The target is a DinI family protein, and the binder is a nanobody, with residues numbered sequentially along each chain.

Target sequence: MKIELAIDRMKKLPDGAIPELESELLKRLSKQFDNCQLTIKRASNDGLSVFGGDKNEVEQILQETWESADEWFY
Starting nanobody: QVQLVESGGGLVQAGGSLRLSCAASGFGKRILWSYWYRQAPGKEREWVAAISKRGRRIRYADSVKGRFTISRDNAKNTVYLQMNSLKPEDTAVYYCNVLELDTVISLVSYWGQGTQVTVSA

The two are predicted to dock like this:
């Protein structure tokens, strides 16, 4: 399964937020899906693309990951 | 619809202290991060401090580390900046900023109007 996540570069995030999100999100995805490939980048707009899987399931995991940032973001 | 109101700015002598407040209204439970920024005349706005929703993550710009403390009171939906050992170079308009989860994948940033801090020699 391939997942591409774009985050609008105009939105301010703390330093190191993208690498930490990538690590945690891939960890959570791997509990549910085999052979996950995840790409996170800053871009002109927010966006999510999911190949070989259910986009709704990935969206739910992403939302839960952001909402629990106090648990994983150092 | 999020509204941010800063307060606590003023004129203070070098070495003095001020406490800024940022009261938030209209927020749901989706605020992820709260920030303080500042902008001195003729300069770009610069990041000062950050605190996560539950306060477990706190970050400071090098220029204020050890002098400023960010904190929050979630019962009052308010974020604070305690500024100690103030220097003339801390003179700026201080802005509150929050990052909120708008949609499943989308974030949105809200800004307050700013409060002036002036530090005299």
């Amino acid at each position: 399964m391939k997942i591409e996540l774009a985050i609008d570069r105009m939105k301010k995030l703390p330093d190191g937020a993208i690498p930490e999100l990538e690590s945690e999100l891939l960890k959570r995805l791997s509990k549910q899906f085999d052979n996950c490939q995840l790409t996170i980048k800053r871009a002109s707009n927010d966006g999510l693309s999911v190949f070989g899987g259910d986009k709704n399931e990935v969206e739910q995991i992403l939302q839960e990951t952001w909402e629990s940032a106090d648990e994983w973001f150092y | 619809q999020v509204q941010l109101v800063e307060s606590g700015g003023g004129l203070v002598q070098a070495g003095g202290s001020l406490r800024l407040s940022c009261a938030a209204s209209g927020f749901g439970k989706r605020i992820l991060w709260s920030y303080w920024y500042r902008q001195a005349p003729g300069k770009e706005r610069e990041w000062v401090a950050a605190i996560s929703k539950r306060g477990r993550r706190i970050r400071y710009a090098d220029s204020v580390k050890g002098r400023f403390t960010i904190s929050r009171d979630n019962a009052k939906n308010t974020v604070y900046l305690q500024m100690n050992s103030l220097k003339p170079e801390d003179t700026a308009v201080y802005y509150c900023n929050v990052l909120e989860l708008d949609t499943v994948i989308s974030l949105v940033s809200y800004w307050g109007q700013g409060t002036q801090v002036t530090v005299s020699a």

All structures and binding outcomes described here are computed predictions, not laboratory measurements.

The first mutant carries W33F in CDR1, R54K in CDR2, and V104P and I105V in CDR3. The binder bearing these four mutations is predicted to outperform the starting nanobody, so all four carry forward as the current lead. The starting design has no reliable modelled pose, so its old contacts cannot be described. In the new model, Phe33 packs against target Pro14 and Phe73, Lys54 packs on Asp70 and bonds to it through its backbone, Pro104 lies against Glu59, and Val105 contacts Leu48, Glu59 and Leu62. The model cannot say which mutation matters most.

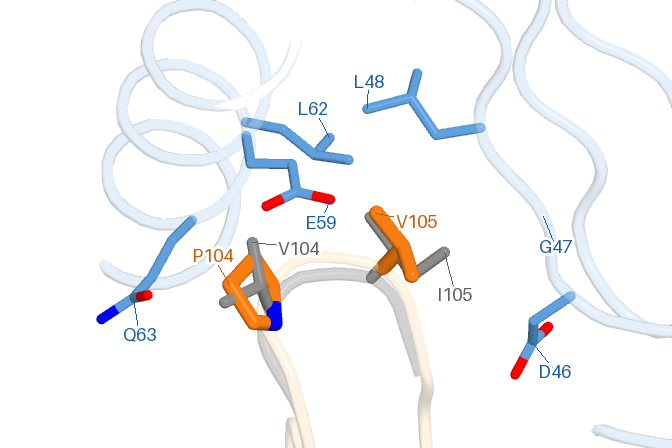
Close-up of I105V and V104P, with the old side chains in gray, the new ones in orange and target residues, including Leu48, Glu59 and Leu62, in blue. These views use one predicted model apiece and draw its polar contacts as dashes; some don't hold up in repeat predictions, and the text doesn't count them.

The next mutant combines R57Q in CDR2 with L107G in CDR3. Together in the binder, when compared with the current lead, they produce looser predicted binding, and neither is kept. In the lead, the Arg57 side chain hydrogen-bonds to the backbone of target Asp70 and Phe73 and packs on Phe73 and Tyr74, while Leu107 uses its own backbone to bond with Lys11 and Asp46. The mutant has no dependable pose. Gln57 is shorter and uncharged, which may weaken its hold, but the glycine could be equally to blame.

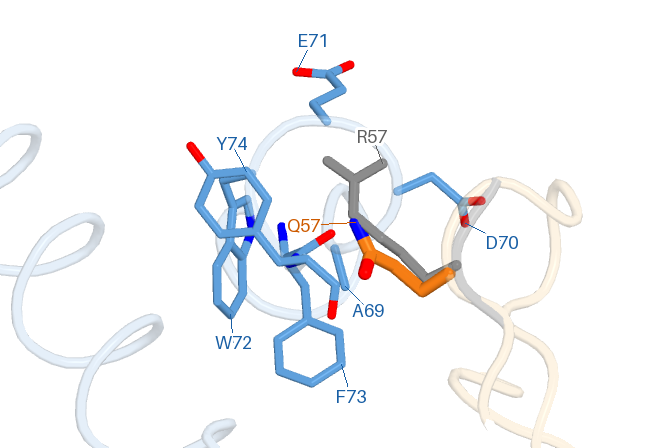
Close-up of R57Q, laid onto the earlier design's pose, near target Asp70, Phe73 and Tyr74.

R30Y and Y35Q, both in CDR1, come next. In silico, this variant's affinity is on par with the current lead, which stays unchanged. Arg30 forms a salt bridge with target Glu67; Tyr30 only packs against that residue. Tyr35 packs on Pro14, and Gln35 keeps that contact while its side chain adds a hydrogen bond to the backbone of Lys12. Binder Trp47 and Ala50 also gain contact with Pro14, and Lys53 loses a backbone bond to Asp70. These gains may offset the lost charge pairing.

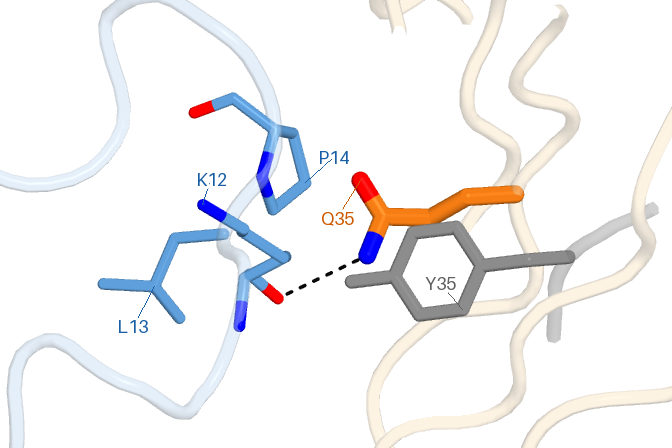
Close-up of Y35Q beside target Lys12, Leu13 and Pro14.

Another mutant pairs K54H in CDR2 with L107E in CDR3. According to the structural model, the pair sharply decreases binding to the target, and the lead stands. Lys54 had packed on target Asp70 and bonded to it through its backbone; Leu107 had made backbone bonds to Lys11 and Asp46. Neither new residue has a trustworthy placement. Glu107 swaps a hydrophobic side chain for a charged one, a plausible cost, though the histidine's share is unknown.

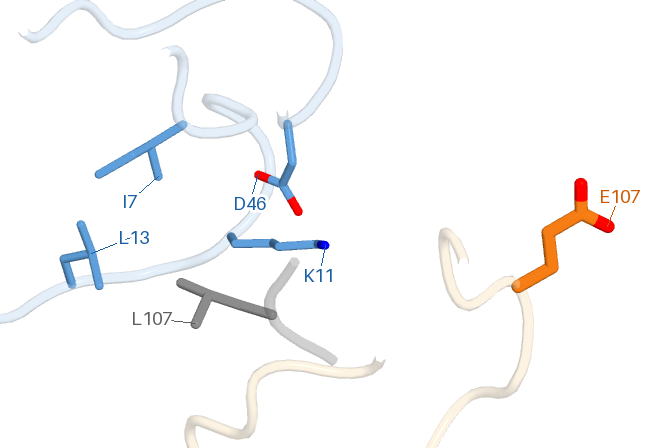
Close-up of L107E, laid onto the earlier design's pose, near target Ile7, Lys11, Leu13 and Asp46.

The following mutant spans all three loops: L32V, S52G, L101Q and L107A. This combination is predicted to impair binding, and none of it is retained. In the lead, Leu32 packs on target Trp66, Ser52 hydrogen-bonds to Asp70, Leu101 packs on Gln63 and Trp66, and Leu107 makes its backbone bonds to Lys11 and Asp46. The mutant's pose is too uncertain to show what replaces them. All four side chains shrink or become more polar, so a loss of hydrophobic contact is a reasonable inference, without singling out one position.

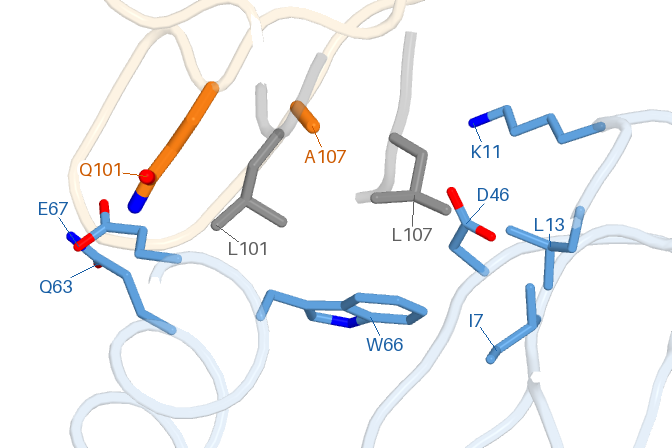
Close-up of L107A and L101Q, laid onto the earlier design's pose, near target Lys11, Asp46, Gln63 and Trp66.

Two CDR1 mutations, F33M and Y35S, are tried together. The binder bearing them is predicted to perform like the current lead, and they are not carried forward. Met33 still packs on target Pro14 and Phe73, as Phe33 did, which may explain the tolerance. Ser35 is small and only grazes Pro14, where Tyr35 had packed. Elsewhere, binder Tyr37 gains a side-chain bond to the backbone of Leu13 and Trp47 reaches Pro14 and Asp15, while Lys53 loses its backbone bond to Asp70 and Arg57 its bond to the backbone of Phe73.

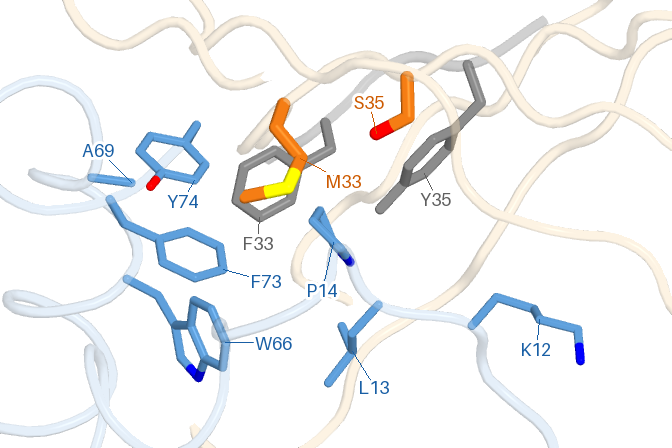
Close-up of F33M and Y35S near target Lys12, Leu13, Pro14 and Phe73.

F33M returns in the next mutant, now with L101S, P104A and V108I in CDR3. The set, when compared with the current lead, produces looser predicted binding and is dropped. In the lead, Leu101 packs on target Gln63 and Trp66, Pro104 on Glu59, and Val108 makes only slight contact with Lys11. No new contacts can be read with confidence. Ser101 is small and polar where a hydrophobic side chain had met Trp66, a possible weakness, but the CDR3 changes are not separated.

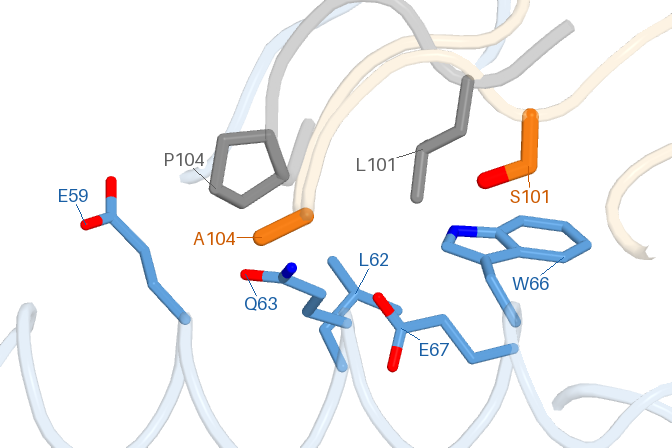
Close-up of P104A and L101S near target Glu59, Leu62, Gln63 and Trp66.

L32I in CDR1 and S52T in CDR2 make up the next mutant. In silico, its affinity improves over the current lead, and both mutations are carried forward. Ile32 packs on target Trp66 just as Leu32 did. Thr52 keeps the hydrogen bond that Ser52 made to Asp70 and also packs on Ala69, Asp70 and Phe73; Arg57 gains a bond to Tyr74. Threonine's extra methyl group probably accounts for the added packing, although the two mutations are not tested apart.

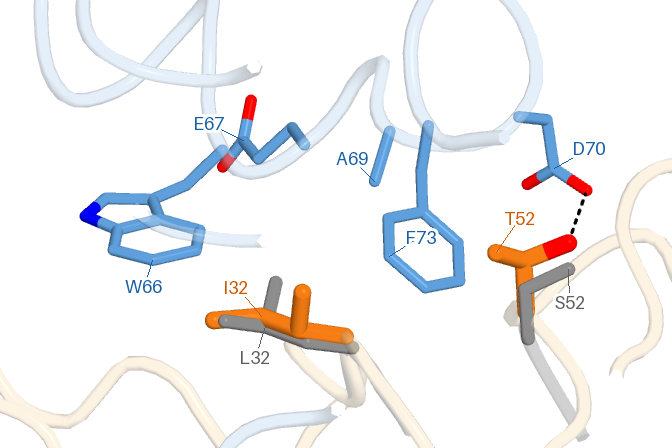
Close-up of S52T and L32I near target Trp66, Ala69, Asp70 and Phe73.

Four hydrophobic replacements follow: F33L and Y35V in CDR1, L99F and L101I in CDR3. According to the structural model, they decrease binding to the target, and the lead is unchanged. Leu33 keeps target Pro14 and Phe73 but loses Ala69. Val35 still packs on Pro14, yet it cannot make the side-chain hydrogen bond that Tyr35 made to the backbone of Lys12, which may contribute. Phe99 gains Leu13, and Ile101 trades Gln63 for Glu67 while keeping Trp66. Leu107 loses packing on Lys11 and its backbone bond to Asp46.

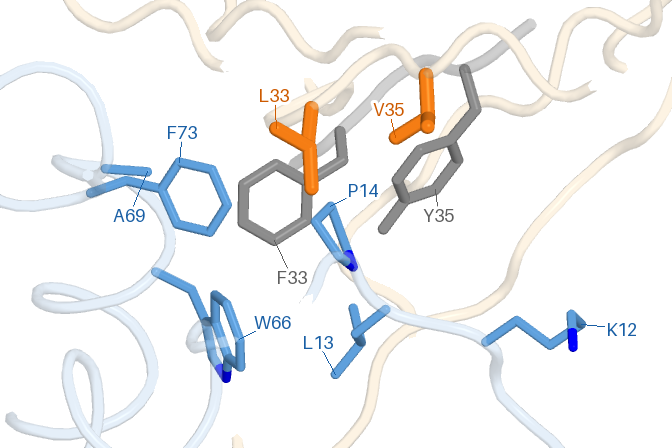
Close-up of F33L and Y35V near target Lys12, Pro14, Ala69 and Phe73.

A single mutation, S109L in CDR3, is next. It is predicted to improve binding, and it joins the lead. Ser109 has no lasting contact with the target, whereas Leu109 packs on Lys11 and Lys12. The larger hydrophobic side chain can cover the carbon-rich parts of those lysines, a likely source of the gain. Val105 also shifts, picking up Gly47 and losing Leu62. Because nothing else is mutated, the predicted benefit belongs to this substitution.

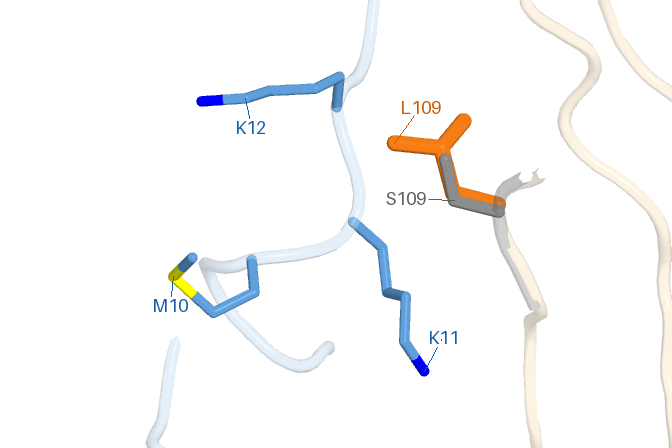
Close-up of S109L beside target Met10, Lys11 and Lys12.

The next mutant brings R56I and R59F in CDR2 together with L101P and V108P in CDR3. The binder bearing them is predicted to underperform the current lead by a wide margin, and all four are discarded. Arg56 had packed on target Asp70 and bonded to it through its backbone; Ile56 merely skims it. Arg59's side chain had bonded to the backbone of Asp15 and Tyr74 and packed on Phe73; Phe59 packs on Pro14 instead. Pro101 loses Leu101's packing on Gln63 and Trp66, and position 108 stays marginal. Losing two positive charges beside an acidic surface may be costly, but the prolines confound the result.

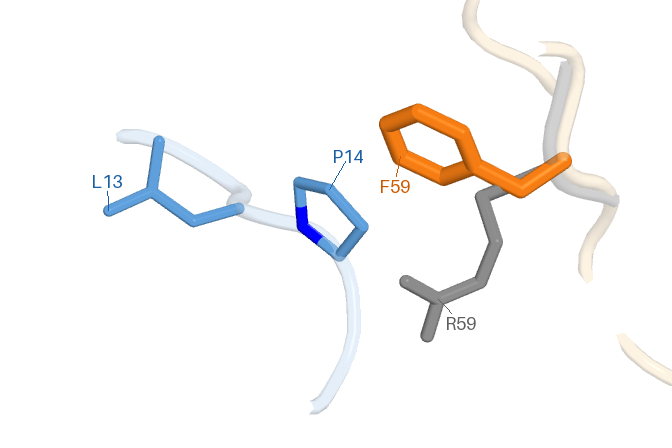
Close-up of R59F near target Leu13 and Pro14, with the old binder laid onto the new pose.

Position 59 changes again in a mutant with I32V, R56G, R59L and P104I. This group, when compared with the current lead, produces much looser predicted binding, and the lead remains. Val32 still packs on target Trp66, and Ile104 keeps Glu59 and adds Gln63. Gly56 retains the backbone bond to Asp70 but not the packing. Leu59 moves to Pro14, giving up the side-chain bonds to the backbone of Asp15 and Tyr74 as well as the contact with Phe73. Leucine cannot replace arginine's hydrogen bonds, a likely part of the loss.

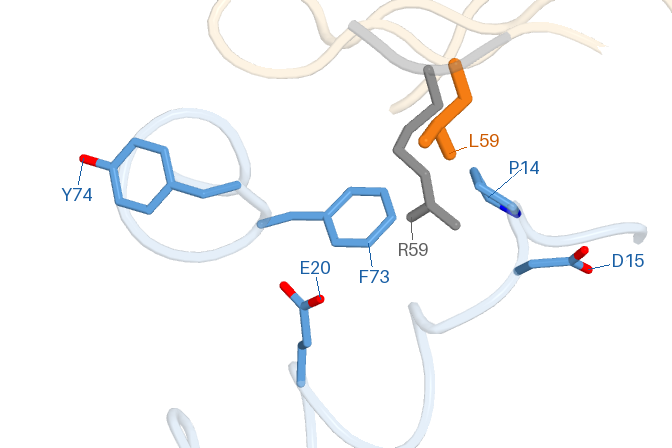
Close-up of R59L near target Pro14, Asp15, Glu20, Phe73 and Tyr74.

L109P, in CDR3, is tested alone. In silico, this variant's affinity declines greatly relative to the current lead, so Leu109 stays. Pro109 has no lasting contact with the target, whereas Leu109 packs on Lys11 and Lys12. Tyr35 also loses its bond to the backbone of Lys12, although Ile32, Phe33 and Lys53 each gain a contact. The lost packing probably contributes, but the contacts do not fully explain so large a drop.

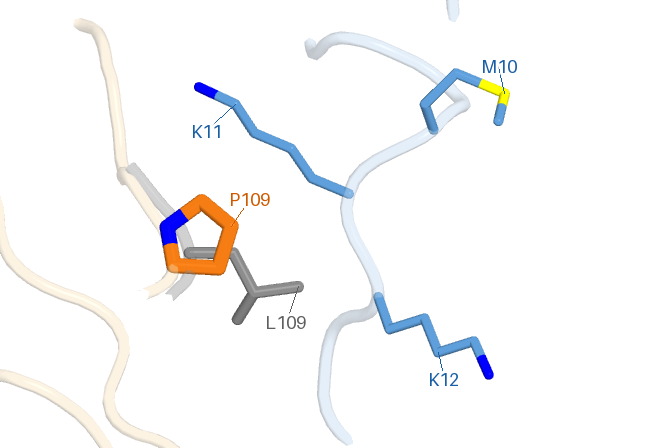
Close-up of L109P beside target Met10, Lys11 and Lys12.

Y35W in CDR1, G55L in CDR2, and P104Y and S106D in CDR3 form the next mutant. According to the structural model, they strongly decrease binding to the target, and none is kept. The lead has Tyr35 on target Lys12 and Pro14, Gly55 bonded to Asp70 through its backbone, Pro104 on Glu59, and Ser106 packed on Asp46. The mutant's pose is unreliable. Asp106 would bring a negative charge towards the negative Asp46, one possible problem among four.

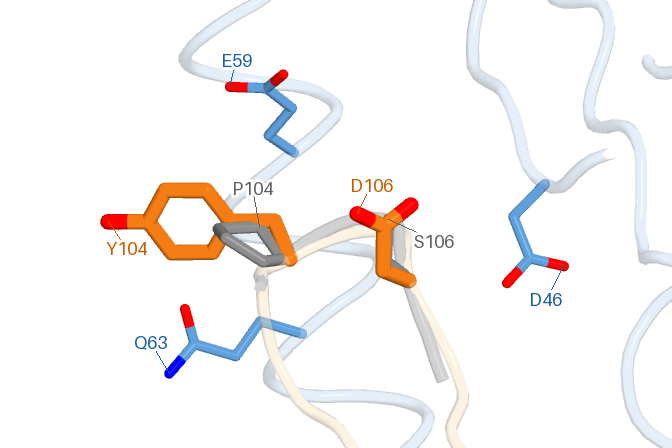
Close-up of P104Y and S106D near target Asp46, Glu59 and Gln63.

Position 106 then receives the opposite charge, with S106R accompanied by K53G in CDR2. The pair is predicted to improve binding and becomes part of the lead. The direct contacts are modest: Gly53, like Lys53, only brushes target Asp70, and Arg106 touches Asp46 lightly where Ser106 had packed. Phe33 gains Leu13 and loses Ala69, while Pro104 gains Gln63. A positive charge near Asp46 may help, but these contacts do not settle the cause.

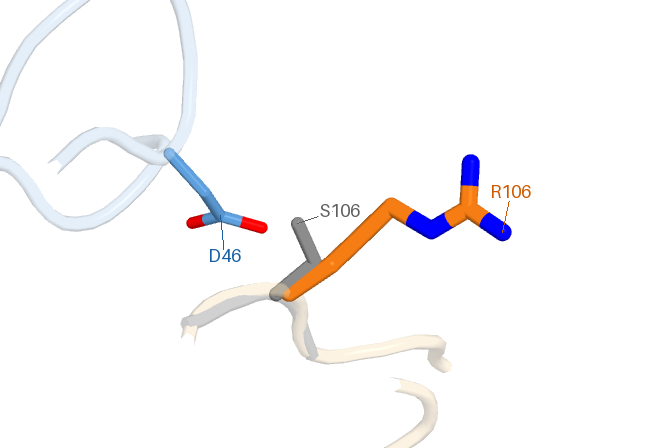
Close-up of S106R beside target Asp46.

The next mutant holds F33V and Y35D in CDR1 with L101V and L107K in CDR3. The binder bearing them is predicted to fall far behind the current lead, which is retained. Phe33 had packed on target Leu13, Pro14 and Phe73, Tyr35 on Pro14, Leu101 on Gln63 and Trp66, and Leu107 on Lys11 and Trp66. No replacement contact is modelled reliably. Smaller or charged side chains probably cover these surfaces less well, though the harm cannot be assigned to one position.

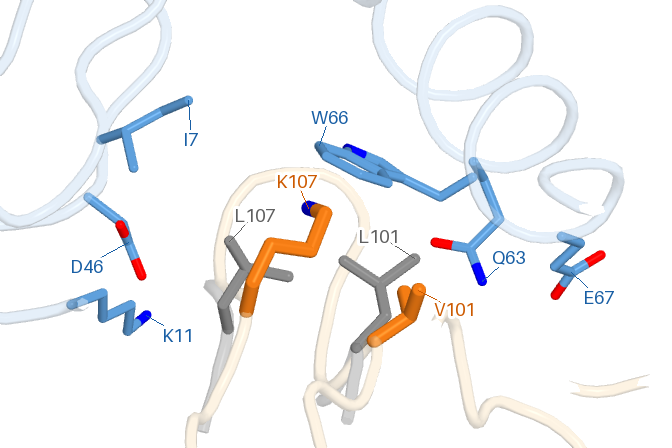
Close-up of L107K and L101V near target Lys11, Asp46, Gln63 and Trp66.

R30P and I31V in CDR1 join D102L and V108A in CDR3. Together, when compared with the current lead, they produce tighter predicted binding, and all four carry forward. Pro30 still packs on target Glu67 but gives up Arg30's salt bridge. Positions 31 and 102 have no lasting target contact before or after, and Ala108 loses only Val108's faint touch on Lys11. The listed contacts do not explain the improvement.

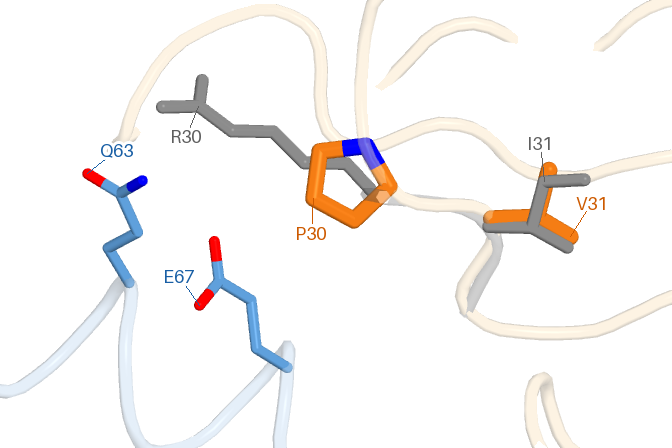
Close-up of R30P and I31V near target Gln63 and Glu67.

The following mutant has F33L in CDR1 and G53N in CDR2. In silico, its affinity is on par with the current lead, and neither mutation is adopted. Leu33 keeps target Pro14 and Phe73 but loses Leu13; Asn53, like Gly53, only grazes Asp70. Tyr35 gains packing on Lys12 and Leu13, while Arg57 loses its bond to the backbone of Phe73 and its packing on Tyr74. Leucine's hydrophobic side chain may preserve enough of the contact.

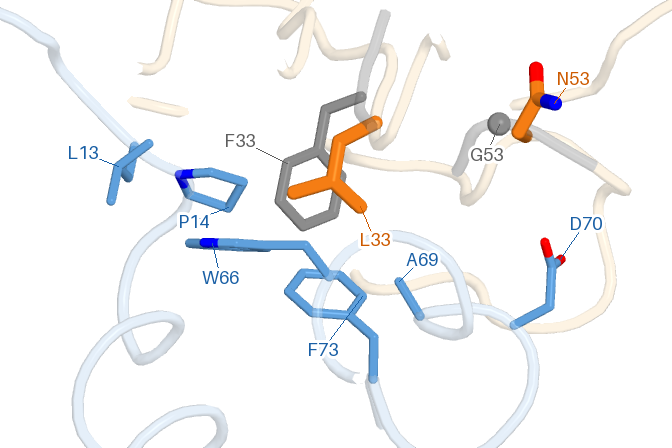
Close-up of F33L and G53N near target Leu13, Pro14, Asp70 and Phe73.

K54Y, in CDR2, is tested by itself. According to the structural model, it leaves binding to the target essentially unaffected, so Lys54 remains. Tyr54 keeps both the packing on target Asp70 and the backbone bond to it. Gly53 gains a backbone bond to Asp70, and Arg57 a bond to Tyr74. Since the bond at position 54 comes from the backbone, a change of side chain may matter little.

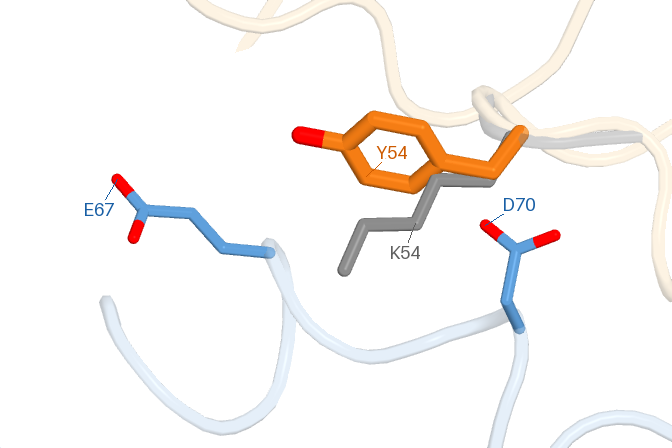
Close-up of K54Y near target Glu67 and Asp70.

The best design overall is therefore the lead that includes R30P, I31V, D102L and V108A, predicted to be far better than the starting nanobody.

Final nanobody: QVQLVESGGGLVQAGGSLRLSCAASGFGKPVIFSYWYRQAPGKEREWVAAITGKGRRIRYADSVKGRFTISRDNAKNTVYLQMNSLKPEDTAVYYCNVLELLTPVRLALYWGQGTQVTVSA

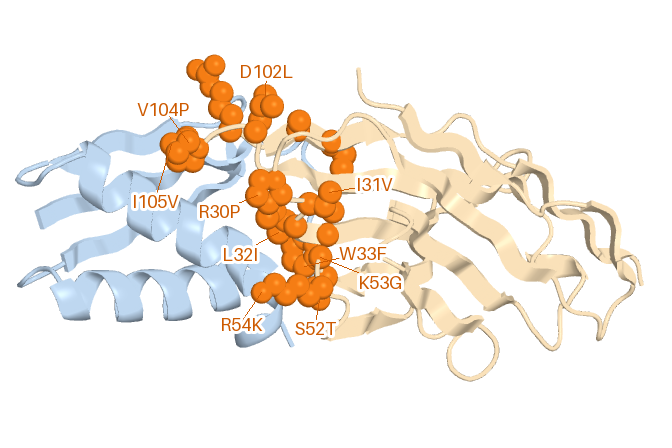
The whole final complex, with the target in pale blue, the binder in pale orange and the side chains that differ from the start shown as orange spheres.

Overall, the predictions favor a hydrophobic CDR3 and an arginine-rich CDR2. The clearest lesson is at position 109, where leucine, in single mutations, is predicted to outperform both serine and proline, with packing on target Lys11 and Lys12. Leu101, on Gln63 and Trp66, and Leu107, on Lys11 and Trp66, look worth keeping: every mutant that replaces either one is predicted to fare worse, though always alongside other changes. In CDR2, Arg56, Arg57 and Arg59 suit a surface containing Glu20, Asp70 and exposed backbone, and mutants lacking any of them also do worse in the predictions, again in combination. Thr52 adds packing to a hydrogen bond with Asp70, while position 54 accepts lysine or tyrosine.

CDR1 is more forgiving. Position 33 wants a hydrophobic side chain for Pro14 and Phe73, and leucine or methionine can serve in some combinations. Tyr35 offers both packing and a hydrogen bond, yet glutamine and serine are tolerated in pairs. The salt bridge from Arg30 to Glu67 appears dispensable. What to avoid, with less certainty, is an acidic residue at 106 near Asp46, and polar or charged replacements at 101 and 107.